Q: The target is a bacterial nucleoside 2-deoxyribosyltransferase, with this sequence: MAKNKVIYLSGPIMDEHLGEARAWREKAKELLRGEFKLLDPMRRKFEDHQVDSSNEIVEFDLQDIRDADIILVNYNKPSIGTSMEVFYAAHNLGKFVVAFSPFEFKDCSPWMVRYCTKILPSLESSCSYIINHFSSDIDRYE

The starting binder is an antibody Fv: VH: EVQLVESGGGLVQPGGSLRLSCAASGFTSDRYSDHWVRQAPGKGLEWVARIMTLLSFIRYADSVKGRFTISADTSKNTAYLQMNSLRAEDTAVYYCSRSELSLGAAFSVWGQGTLVTVSS VL: DIQMTQSPSSLSASVGDRVTITCRASQDDDDDVAWYQQKPGKAPKLLIYSADKLLSGVPSRFSGSRSGTDFTLTISSLQPEDFATYYCQQFEGGRITFGQGTKVEIK

Co-folded model of the target and the binder:
Amino acid sequence: MAKNKVIYLSGPIMDEHLGEARAWREKAKELLRGEFKLLDPMRRKFEDHQVDSSNEIVEFDLQDIRDADIILVNYNKPSIGTSMEVFYAAHNLGKFVVAFSPFEFKDCSPWMVRYCTKILPSLESSCSYIINHFSSDIDRYE
Amino acid sequence: EVQLVESGGGLVQPGGSLRLSCAASGFTSDRYSDHWVRQAPGKGLEWVARIMTLLSFIRYADSVKGRFTISADTSKNTAYLQMNSLRAEDTAVYYCSRSELSLGAAFSVWGQGTLVTVSS
Amino acid sequence: DIQMTQSPSSLSASVGDRVTITCRASQDDDDDVAWYQQKPGKAPKLLIYSADKLLSGVPSRFSGSRSGTDFTLTISSLQPEDFATYYCQQFEGGRITFGQGTKVEIK
Repeated sequence: MAKNKVIYLSGPIMDEHLGEARAWREKAKELLRGEFKLLDPMRRKFEDHQVDSSNEIVEFDLQDIRDADIILVNYNKPSIGTSMEVFYAAHNLGKFVVAFSPFEFKDCSPWMVRYCTKILPSLESSCSYIINHFSSDIDRYE
Repeated sequence: EVQLVESGGGLVQPGGSLRLSCAASGFTSDRYSDHWVRQAPGKGLEWVARIMTLLSFIRYADSVKGRFTISADTSKNTAYLQMNSLRAEDTAVYYCSRSELSLGAAFSVWGQGTLVTVSS
Repeated sequence: DIQMTQSPSSLSASVGDRVTITCRASQDDDDDVAWYQQKPGKAPKLLIYSADKLLSGVPSRFSGSRSGTDFTLTISSLQPEDFATYYCQQFEGGRITFGQGTKVEIK
């Protein structure tokens, strides 16, 4: 049985918005379940703040990006961390980067335009794109 | 409340065709897949096909690929299975089933089934 | 298509007995295993989803568990209405596979 391709879920993780960060990632897991393996950086718990953990968080996230075939990016709100992950994935590693954003193409940062392989209007359209371009042995709905 | 009702089964000769329908009622979510699952007499369950209209994709089991076509008309809340080039080994009760995404890949709703018999 | 390895193929038990049924998945990917009950002449009925989550309305004597690639359905105290065939189901690689079934007979 062929191994599923791996998707890393990139997007802001901020304390005041943890519910939103979890919600879209859980929705992505639901939409892509059975077709892809997902790497969710929120699966790791750094509950002991004694673990000084900026380096560990970053290194674990960078390793997830290295392990992924595809990077799915929530670009609804810009973030420094997300932008750095997109740069690393695309520029350094040549990974396929699919972002979803409410902004029109002309309003996107030139950096995101340069390094996102595809920018789409929603999580659902991004998941549909990924399934139809990377899943094996499917028939396109058309 | 939620209900799936299959129709279209019957007796057909090898090489023939049938079209099955699965009418859905009582659901409120667009976050689902429709499936066909069949069960030959005295045998276990075999998944046949999946359609997910939300993400615009379809999958078939290898045993039916190229012969069967799954489709859906969301305005009628109905899924279909067009079965062509039927063979004796396609004889089974055909269930339609729905998997709601919040329940993982599990088949949470099943119809009562429609019998397809392929015999000369 | 590949079926999950399910065991036993059949068993007989008395009312009140604890019954276990196992399935082995092909990979240790995630918890996309479900369990179904099917009575003669009826459609299957979902009992357990995501390996260990009990569907609302299913009696609490049913439970699911996982150890690595081995998945277990347990009936803690068998009742007369539990006479049925049980199937596990895996969703992996975009494909859906069922175990071959376990027939539970009540003595």

Where do they meet?

A: The site includes a helix bearing Lys27, Glu30 and Leu31, the following Arg33–Glu35 loop, and a stretch from helical Glu124 through a loop to the strand at Asp139–Tyr141. The N-terminus lies alongside. Antibody residues are marked HC (heavy chain) or LC (light chain) and numbered sequentially along each; unmarked residues are the target's. All structures and binding effects here are computed, not measured. Each mutant is compared with the baseline, the best design so far.

Q: Does phenylalanine in place of HC Leu55, with glycine in place of HC Ser56, strengthen binding?

A: No, predicted binding gets far weaker. In the baseline's CDR-H2, HC Leu55 nestles against Leu31, Glu124, Cys127 and Ser128, while HC Ser56 touches Tyr141. The mutant has no reliable pose. The ring may crowd the helices, or glycine may loosen the loop.

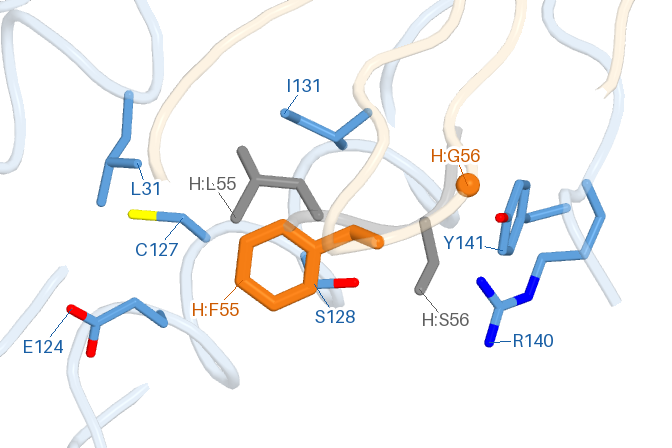
Phenylalanine at HC 55 and glycine at HC 56 are overlaid on the baseline pose near Leu31, Cys127 and Tyr141, with old side chains gray, new ones orange and target residues blue. The close-ups each come from a single predicted structure, whose polar contacts are dashed; only those that persist from model to model count as bonds in the text.

Q: Is tyrosine in place of HC Ala105, with aspartate in place of LC Glu92, better, worse or a tie?

A: Far worse, by prediction. HC Ala105 in CDR-H3 only grazes Arg33, and LC Glu92 in CDR-L3 grazes Met1 and Gly34. Such light contacts don't explain why the pose becomes uncertain, though tyrosine may need more room than there is.

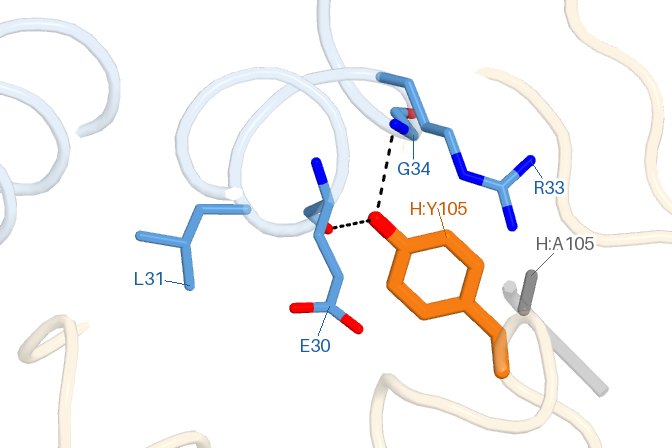
Tyrosine at HC 105 is shown with Glu30, Leu31, Arg33 and Gly34.

Q: Against the baseline, does aspartate in place of HC Ser56 improve binding?

A: No, predicted binding declines. The position gains a backbone hydrogen bond to Asn132 but leaves Tyr141, as do HC Ile51 and HC Thr53. A charged group may be a poor fit beside the packing around that ring.

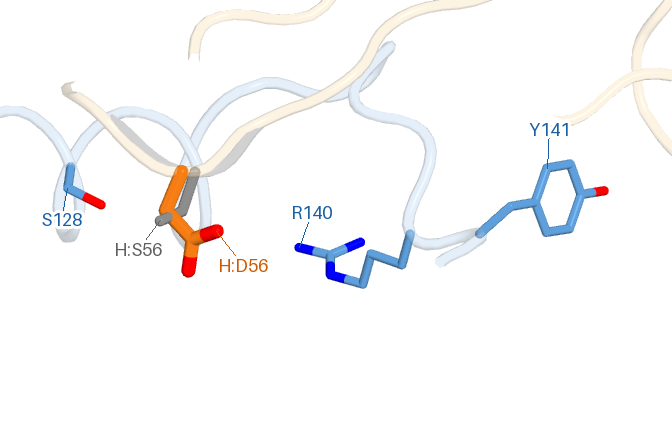
Aspartate at HC 56 is shown with Ser128, Arg140 and Tyr141.

Q: What does lysine in place of HC Arg31, with tyrosine in place of HC Ile58, do to binding?

A: It is predicted to impair binding. In CDR-H1, lysine loses arginine's salt bridge to Glu30 yet keeps a positive charge near Lys27. In CDR-H2, tyrosine lies along Asp139–Tyr141 and hydrogen bonds to the Arg140 backbone, but isoleucine's backbone pairing with Asp139 is gone. Either loss could be responsible.

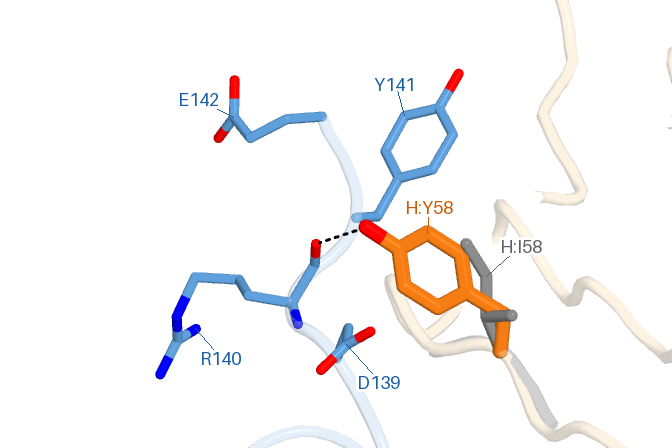
Tyrosine at HC 58 is shown with Asp139, Arg140 and Tyr141.

Q: Does tyrosine in place of HC Ile51, with lysine in place of LC Gly94, strengthen the hold?

A: No, predicted binding stays roughly where it was. Lysine in CDR-L3 keeps the backbone bond to Gly34, touches Glu35 and adds a salt bridge to Asp139. In CDR-H2, however, tyrosine only brushes Tyr141, where isoleucine packed, and HC Thr53 and HC Ser56 lose that ring too. Gains and losses may cancel.

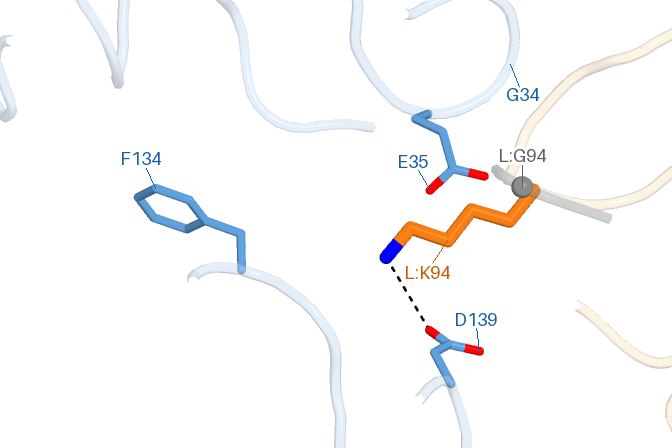
Lysine at LC 94 is shown with Gly34, Glu35 and Asp139.

Q: With asparagine in place of both LC Glu92 and LC Gly93, does binding drop?

A: No, predicted binding climbs, and this mutant becomes the baseline. Where glutamate made only glancing contact, LC Asn92 hydrogen bonds to Asn4. LC Asn93 keeps glycine's backbone bond to Gly34 and adds bonds to Asn4 and the Ala2 backbone. Small amides seem to suit the polar N-terminus, though their contributions can't be separated. Elsewhere, HC Arg31 gains a salt bridge to Glu124, and HC Ser56 trades packing for a backbone bond with Tyr141.

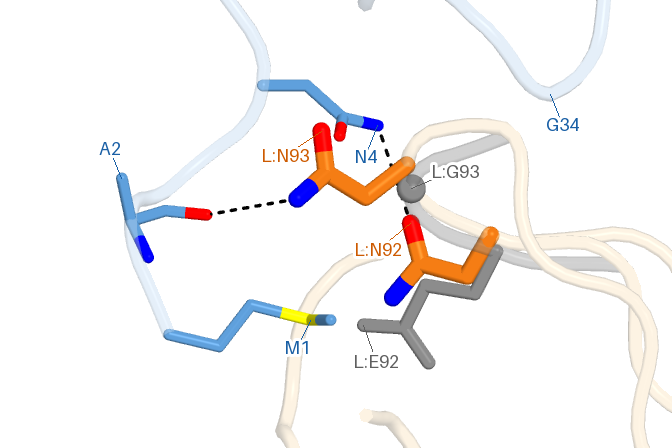
Asparagines at LC 92 and LC 93 are shown with Ala2, Asn4 and Gly34.

Q: Does glycine in place of LC Asp32, with aspartate in place of LC Gly94, strengthen binding?

A: No, predicted binding gets far weaker, with no dependable pose. Glycine cannot make the salt bridge from CDR-L1 to Arg33. Aspartate at LC 94, whose baseline backbone binds Gly34, would also put negative charge near Glu35 and Asp137. Both could hurt.

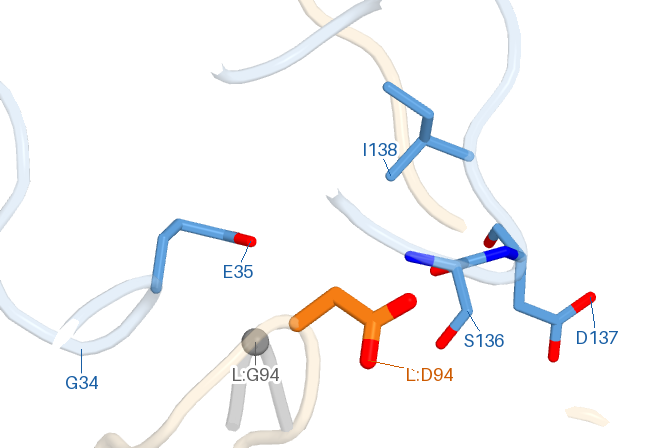
Aspartate at LC 94 is overlaid on the baseline pose near Gly34, Glu35 and Asp137.

Q: Better, worse or a tie: tyrosine in place of HC Ile51, with asparagine in place of HC Ser56?

A: A predicted tie, so neither is kept. Tyrosine rests on Tyr141 as isoleucine did. Asparagine touches that residue too and bonds to its backbone, replacing serine's backbone bond, while HC Thr53 loses contact. This looks like an even exchange.

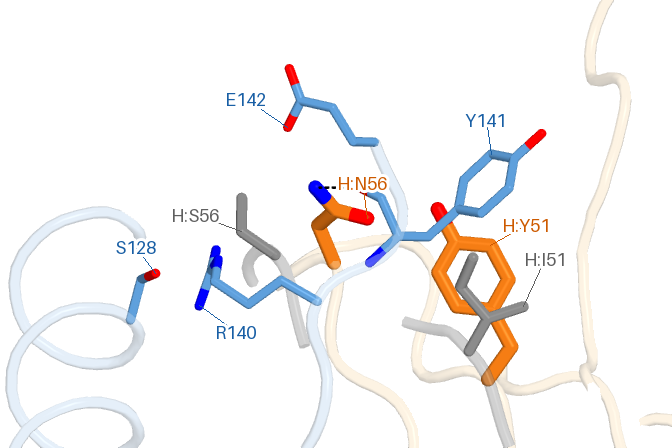
Tyrosine at HC 51 and asparagine at HC 56 are shown with Ser128, Arg140 and Tyr141.

Q: Does phenylalanine in place of HC Leu55, with tryptophan in place of HC Leu101, improve on the baseline?

A: No, predicted binding declines sharply, and the pose is uncertain. HC Leu55 now also reaches Ile131, and HC Leu101 in CDR-H3 lies against Glu30 and Leu31. Both leucines touch Leu31, so larger rings may overfill the space around it.

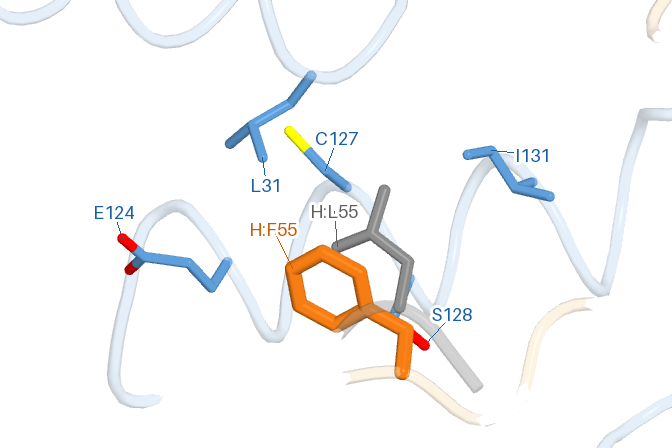
Phenylalanine at HC 55 is overlaid on the baseline pose near Leu31, Cys127 and Ile131.

Q: What is the effect of tyrosine in place of LC Asp32, with histidine in place of LC Gly94?

A: It severely impairs predicted binding, leaving no trustworthy pose. Again the salt bridge to Arg33 is removed, and histidine adds bulk beside Gly34. Since lysine was accommodated at LC 94 earlier, the lost aspartate is the stronger suspect, though it is never changed alone.

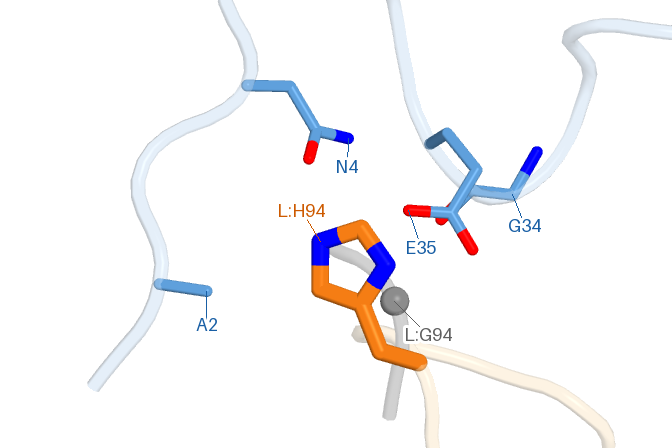
Histidine at LC 94 is shown with Asn4, Gly34 and Glu35.

Q: Does glycine in place of HC Leu101 strengthen the hold?

A: Yes, it strengthens predicted binding and joins the baseline. Leucine's contacts with Glu30 and Leu31 vanish, as does the HC Arg31 salt bridge to Glu124. The backbone bond to Arg33 survives, and HC Ala105 now packs against that arginine. Shedding bulk may let CDR-H3 settle more comfortably.

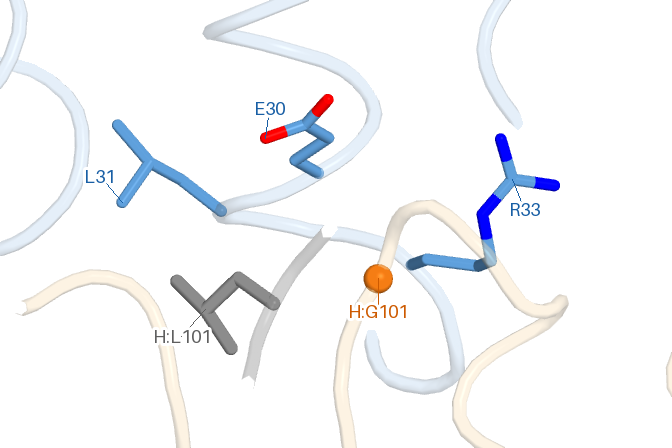
Glycine at HC 101 is shown with Glu30, Leu31 and Arg33.

Q: With isoleucine in place of HC Arg31 and glutamine in place of LC Phe91, does binding drop?

A: No, it is predicted to climb, and both mutations enter the baseline. Isoleucine gives up the Glu30 salt bridge but packs against Lys27, Glu30 and Leu31 with no like charge beside Lys27. That relief may help, since both arginine and lysine carry the conflict. Glutamine in CDR-L3 touches Gly34 as phenylalanine did, and its share of the gain is unknown.

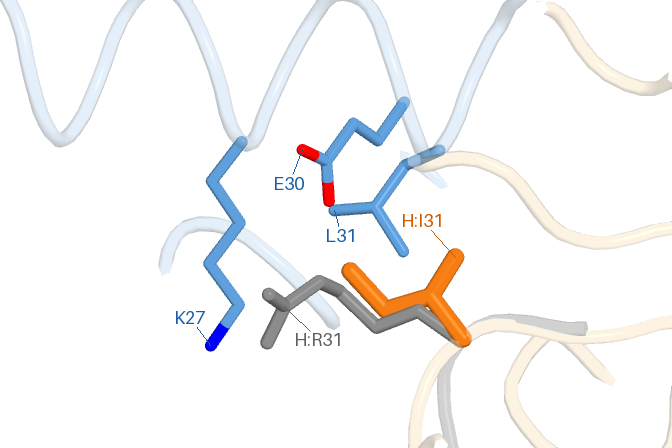
Isoleucine at HC 31 is shown with Lys27, Glu30 and Leu31.

Q: Does histidine in place of HC Ile58, with aspartate in place of HC Gly104, strengthen binding?

A: No, predicted binding gets weaker. Histidine retains isoleucine's contacts with Asp139 and Tyr141, and aspartate in CDR-H3 forms a salt bridge with Arg33, which glycine hardly reached. But HC Ala105 leaves Arg33, and HC Leu55 loses its backbone bond to Ser128. The new charge pair may not repay those shifts.

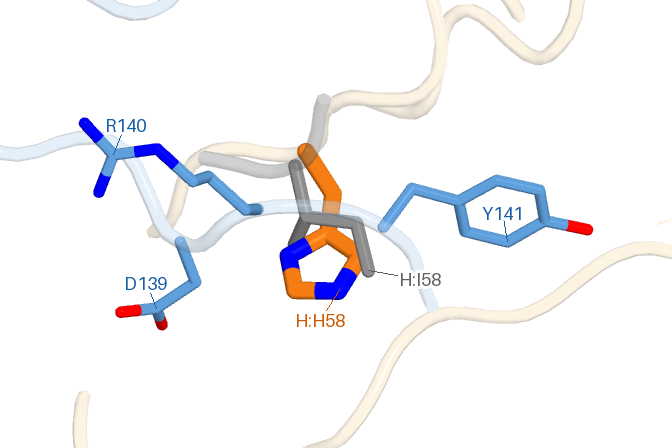
Histidine at HC 58 is shown with Asp139, Arg140 and Tyr141.

Q: Is glutamine in place of HC Leu55, with tyrosine in place of HC Gly104, better, worse or a tie?

A: Far worse in the prediction, with no settled pose. Glutamine would bring a polar amide into leucine's largely hydrophobic niche by Leu31, Cys127 and Ile131. Tyrosine could also crowd CDR-H3 near Arg33.

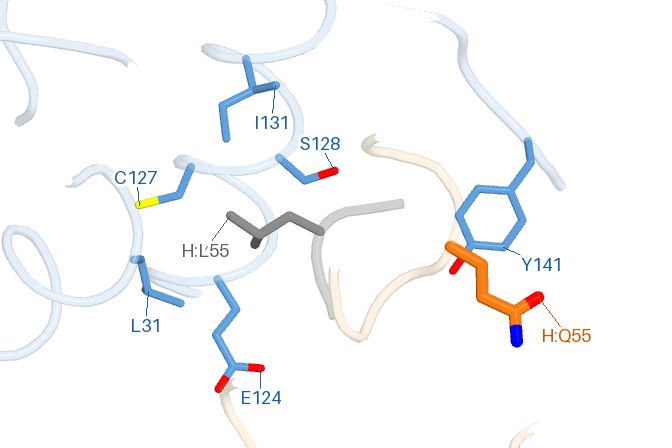
Glutamine at HC 55 is overlaid on the baseline pose near Leu31, Cys127 and Ile131.

Q: Compared with the baseline, does valine in place of HC Phe57 improve binding?

A: No, predicted binding is on a par, so phenylalanine stays. This CDR-H2 ring touches Glu35, Ile131 and Ile138, whereas valine reaches only Ile131. New hydrogen bonds, from HC Ser56 to Asn132 and HC Arg59 to Ser135, may compensate. The ring appears dispensable.

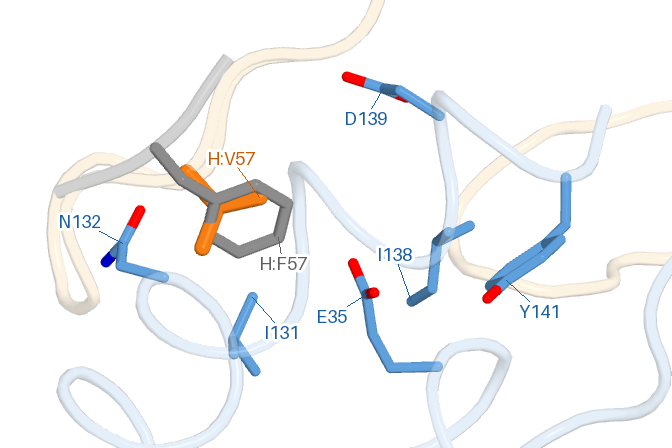
Valine at HC 57 is shown with Glu35, Ile131 and Ile138.

Q: What does arginine in place of HC Leu55, with leucine in place of HC Phe57, do?

A: It greatly impairs predicted binding, and no clear pose emerges. Valine was tolerated at HC 57, so arginine is the likelier cause: it would push a long, charged side chain into the niche by Leu31 and Ile131.

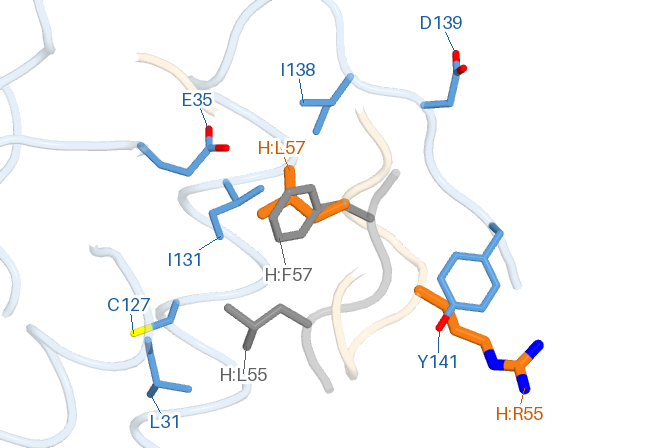
Arginine at HC 55 and leucine at HC 57 are overlaid on the baseline pose near Leu31, Ile131 and Ile138.

Q: Does asparagine in place of HC Arg59 strengthen the hold?

A: No, predicted binding gets far weaker, and the pose becomes unreliable. This CDR-H2 arginine forms a salt bridge with Glu35, lies against Ile138 and hydrogen bonds to the Ser136 backbone. Short, neutral asparagine probably cannot tie these loops together.

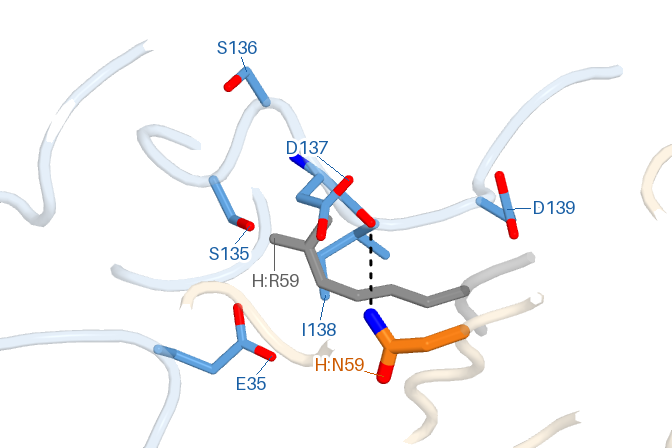
Asparagine at HC 59 is shown with Glu35, Ser136 and Ile138.

Q: Which design is best overall?

A: The one carrying HC Ile31, HC Gly101, LC Gln91, LC Asn92 and LC Asn93. Its modelled interface is confident, and it is predicted to bind far better than the start: VH: EVQLVESGGGLVQPGGSLRLSCAASGFTSDIYSDHWVRQAPGKGLEWVARIMTLLSFIRYADSVKGRFTISADTSKNTAYLQMNSLRAEDTAVYYCSRSEGSLGAAFSVWGQGTLVTVSS VL: DIQMTQSPSSLSASVGDRVTITCRASQDDDDDVAWYQQKPGKAPKLLIYSADKLLSGVPSRFSGSRSGTDFTLTISSLQPEDFATYYCQQQNNGRITFGQGTKVEIK

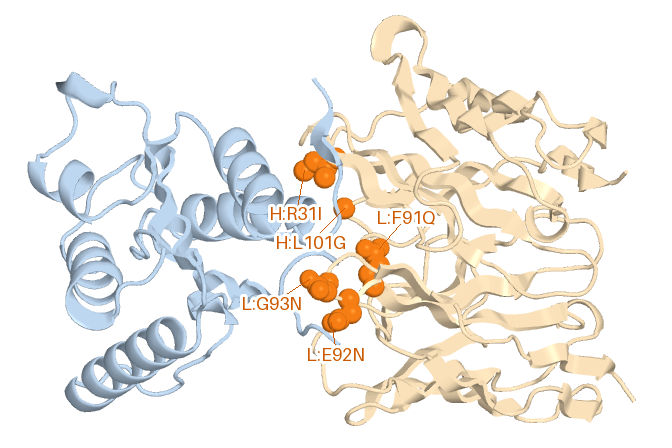
The final complex is shown with the target pale blue, the binder pale orange and the changed side chains as orange spheres.

Q: What does this target want from a binder?

A: The predictions favor positive charge facing its acidic loops: HC Arg50 and especially HC Arg59 at Glu35, and LC Arg95 at Asp137. Arg33 is best met by LC Asp32 and a compact CDR-H3, with glycine at HC 101 and alanine at HC 105. Leucine suits HC 55, between the helices; every replacement fares badly, though always alongside another mutation.

They also favor an uncharged, aliphatic HC 31 beside Lys27, small amides at LC 92 and LC 93 toward the N-terminus, and backbone pairing from LC 93 and LC 94 to Gly34 and from HC Ile58 to Asp139. Packing around Tyr141 seems worth preserving, while HC 51 and HC 57 allow some variation.

Avoid shortening HC Arg59 to asparagine or putting aspartate at HC 56, and be wary of removing LC Asp32, adding charge or bulk at HC 55, or placing large rings in CDR-H3.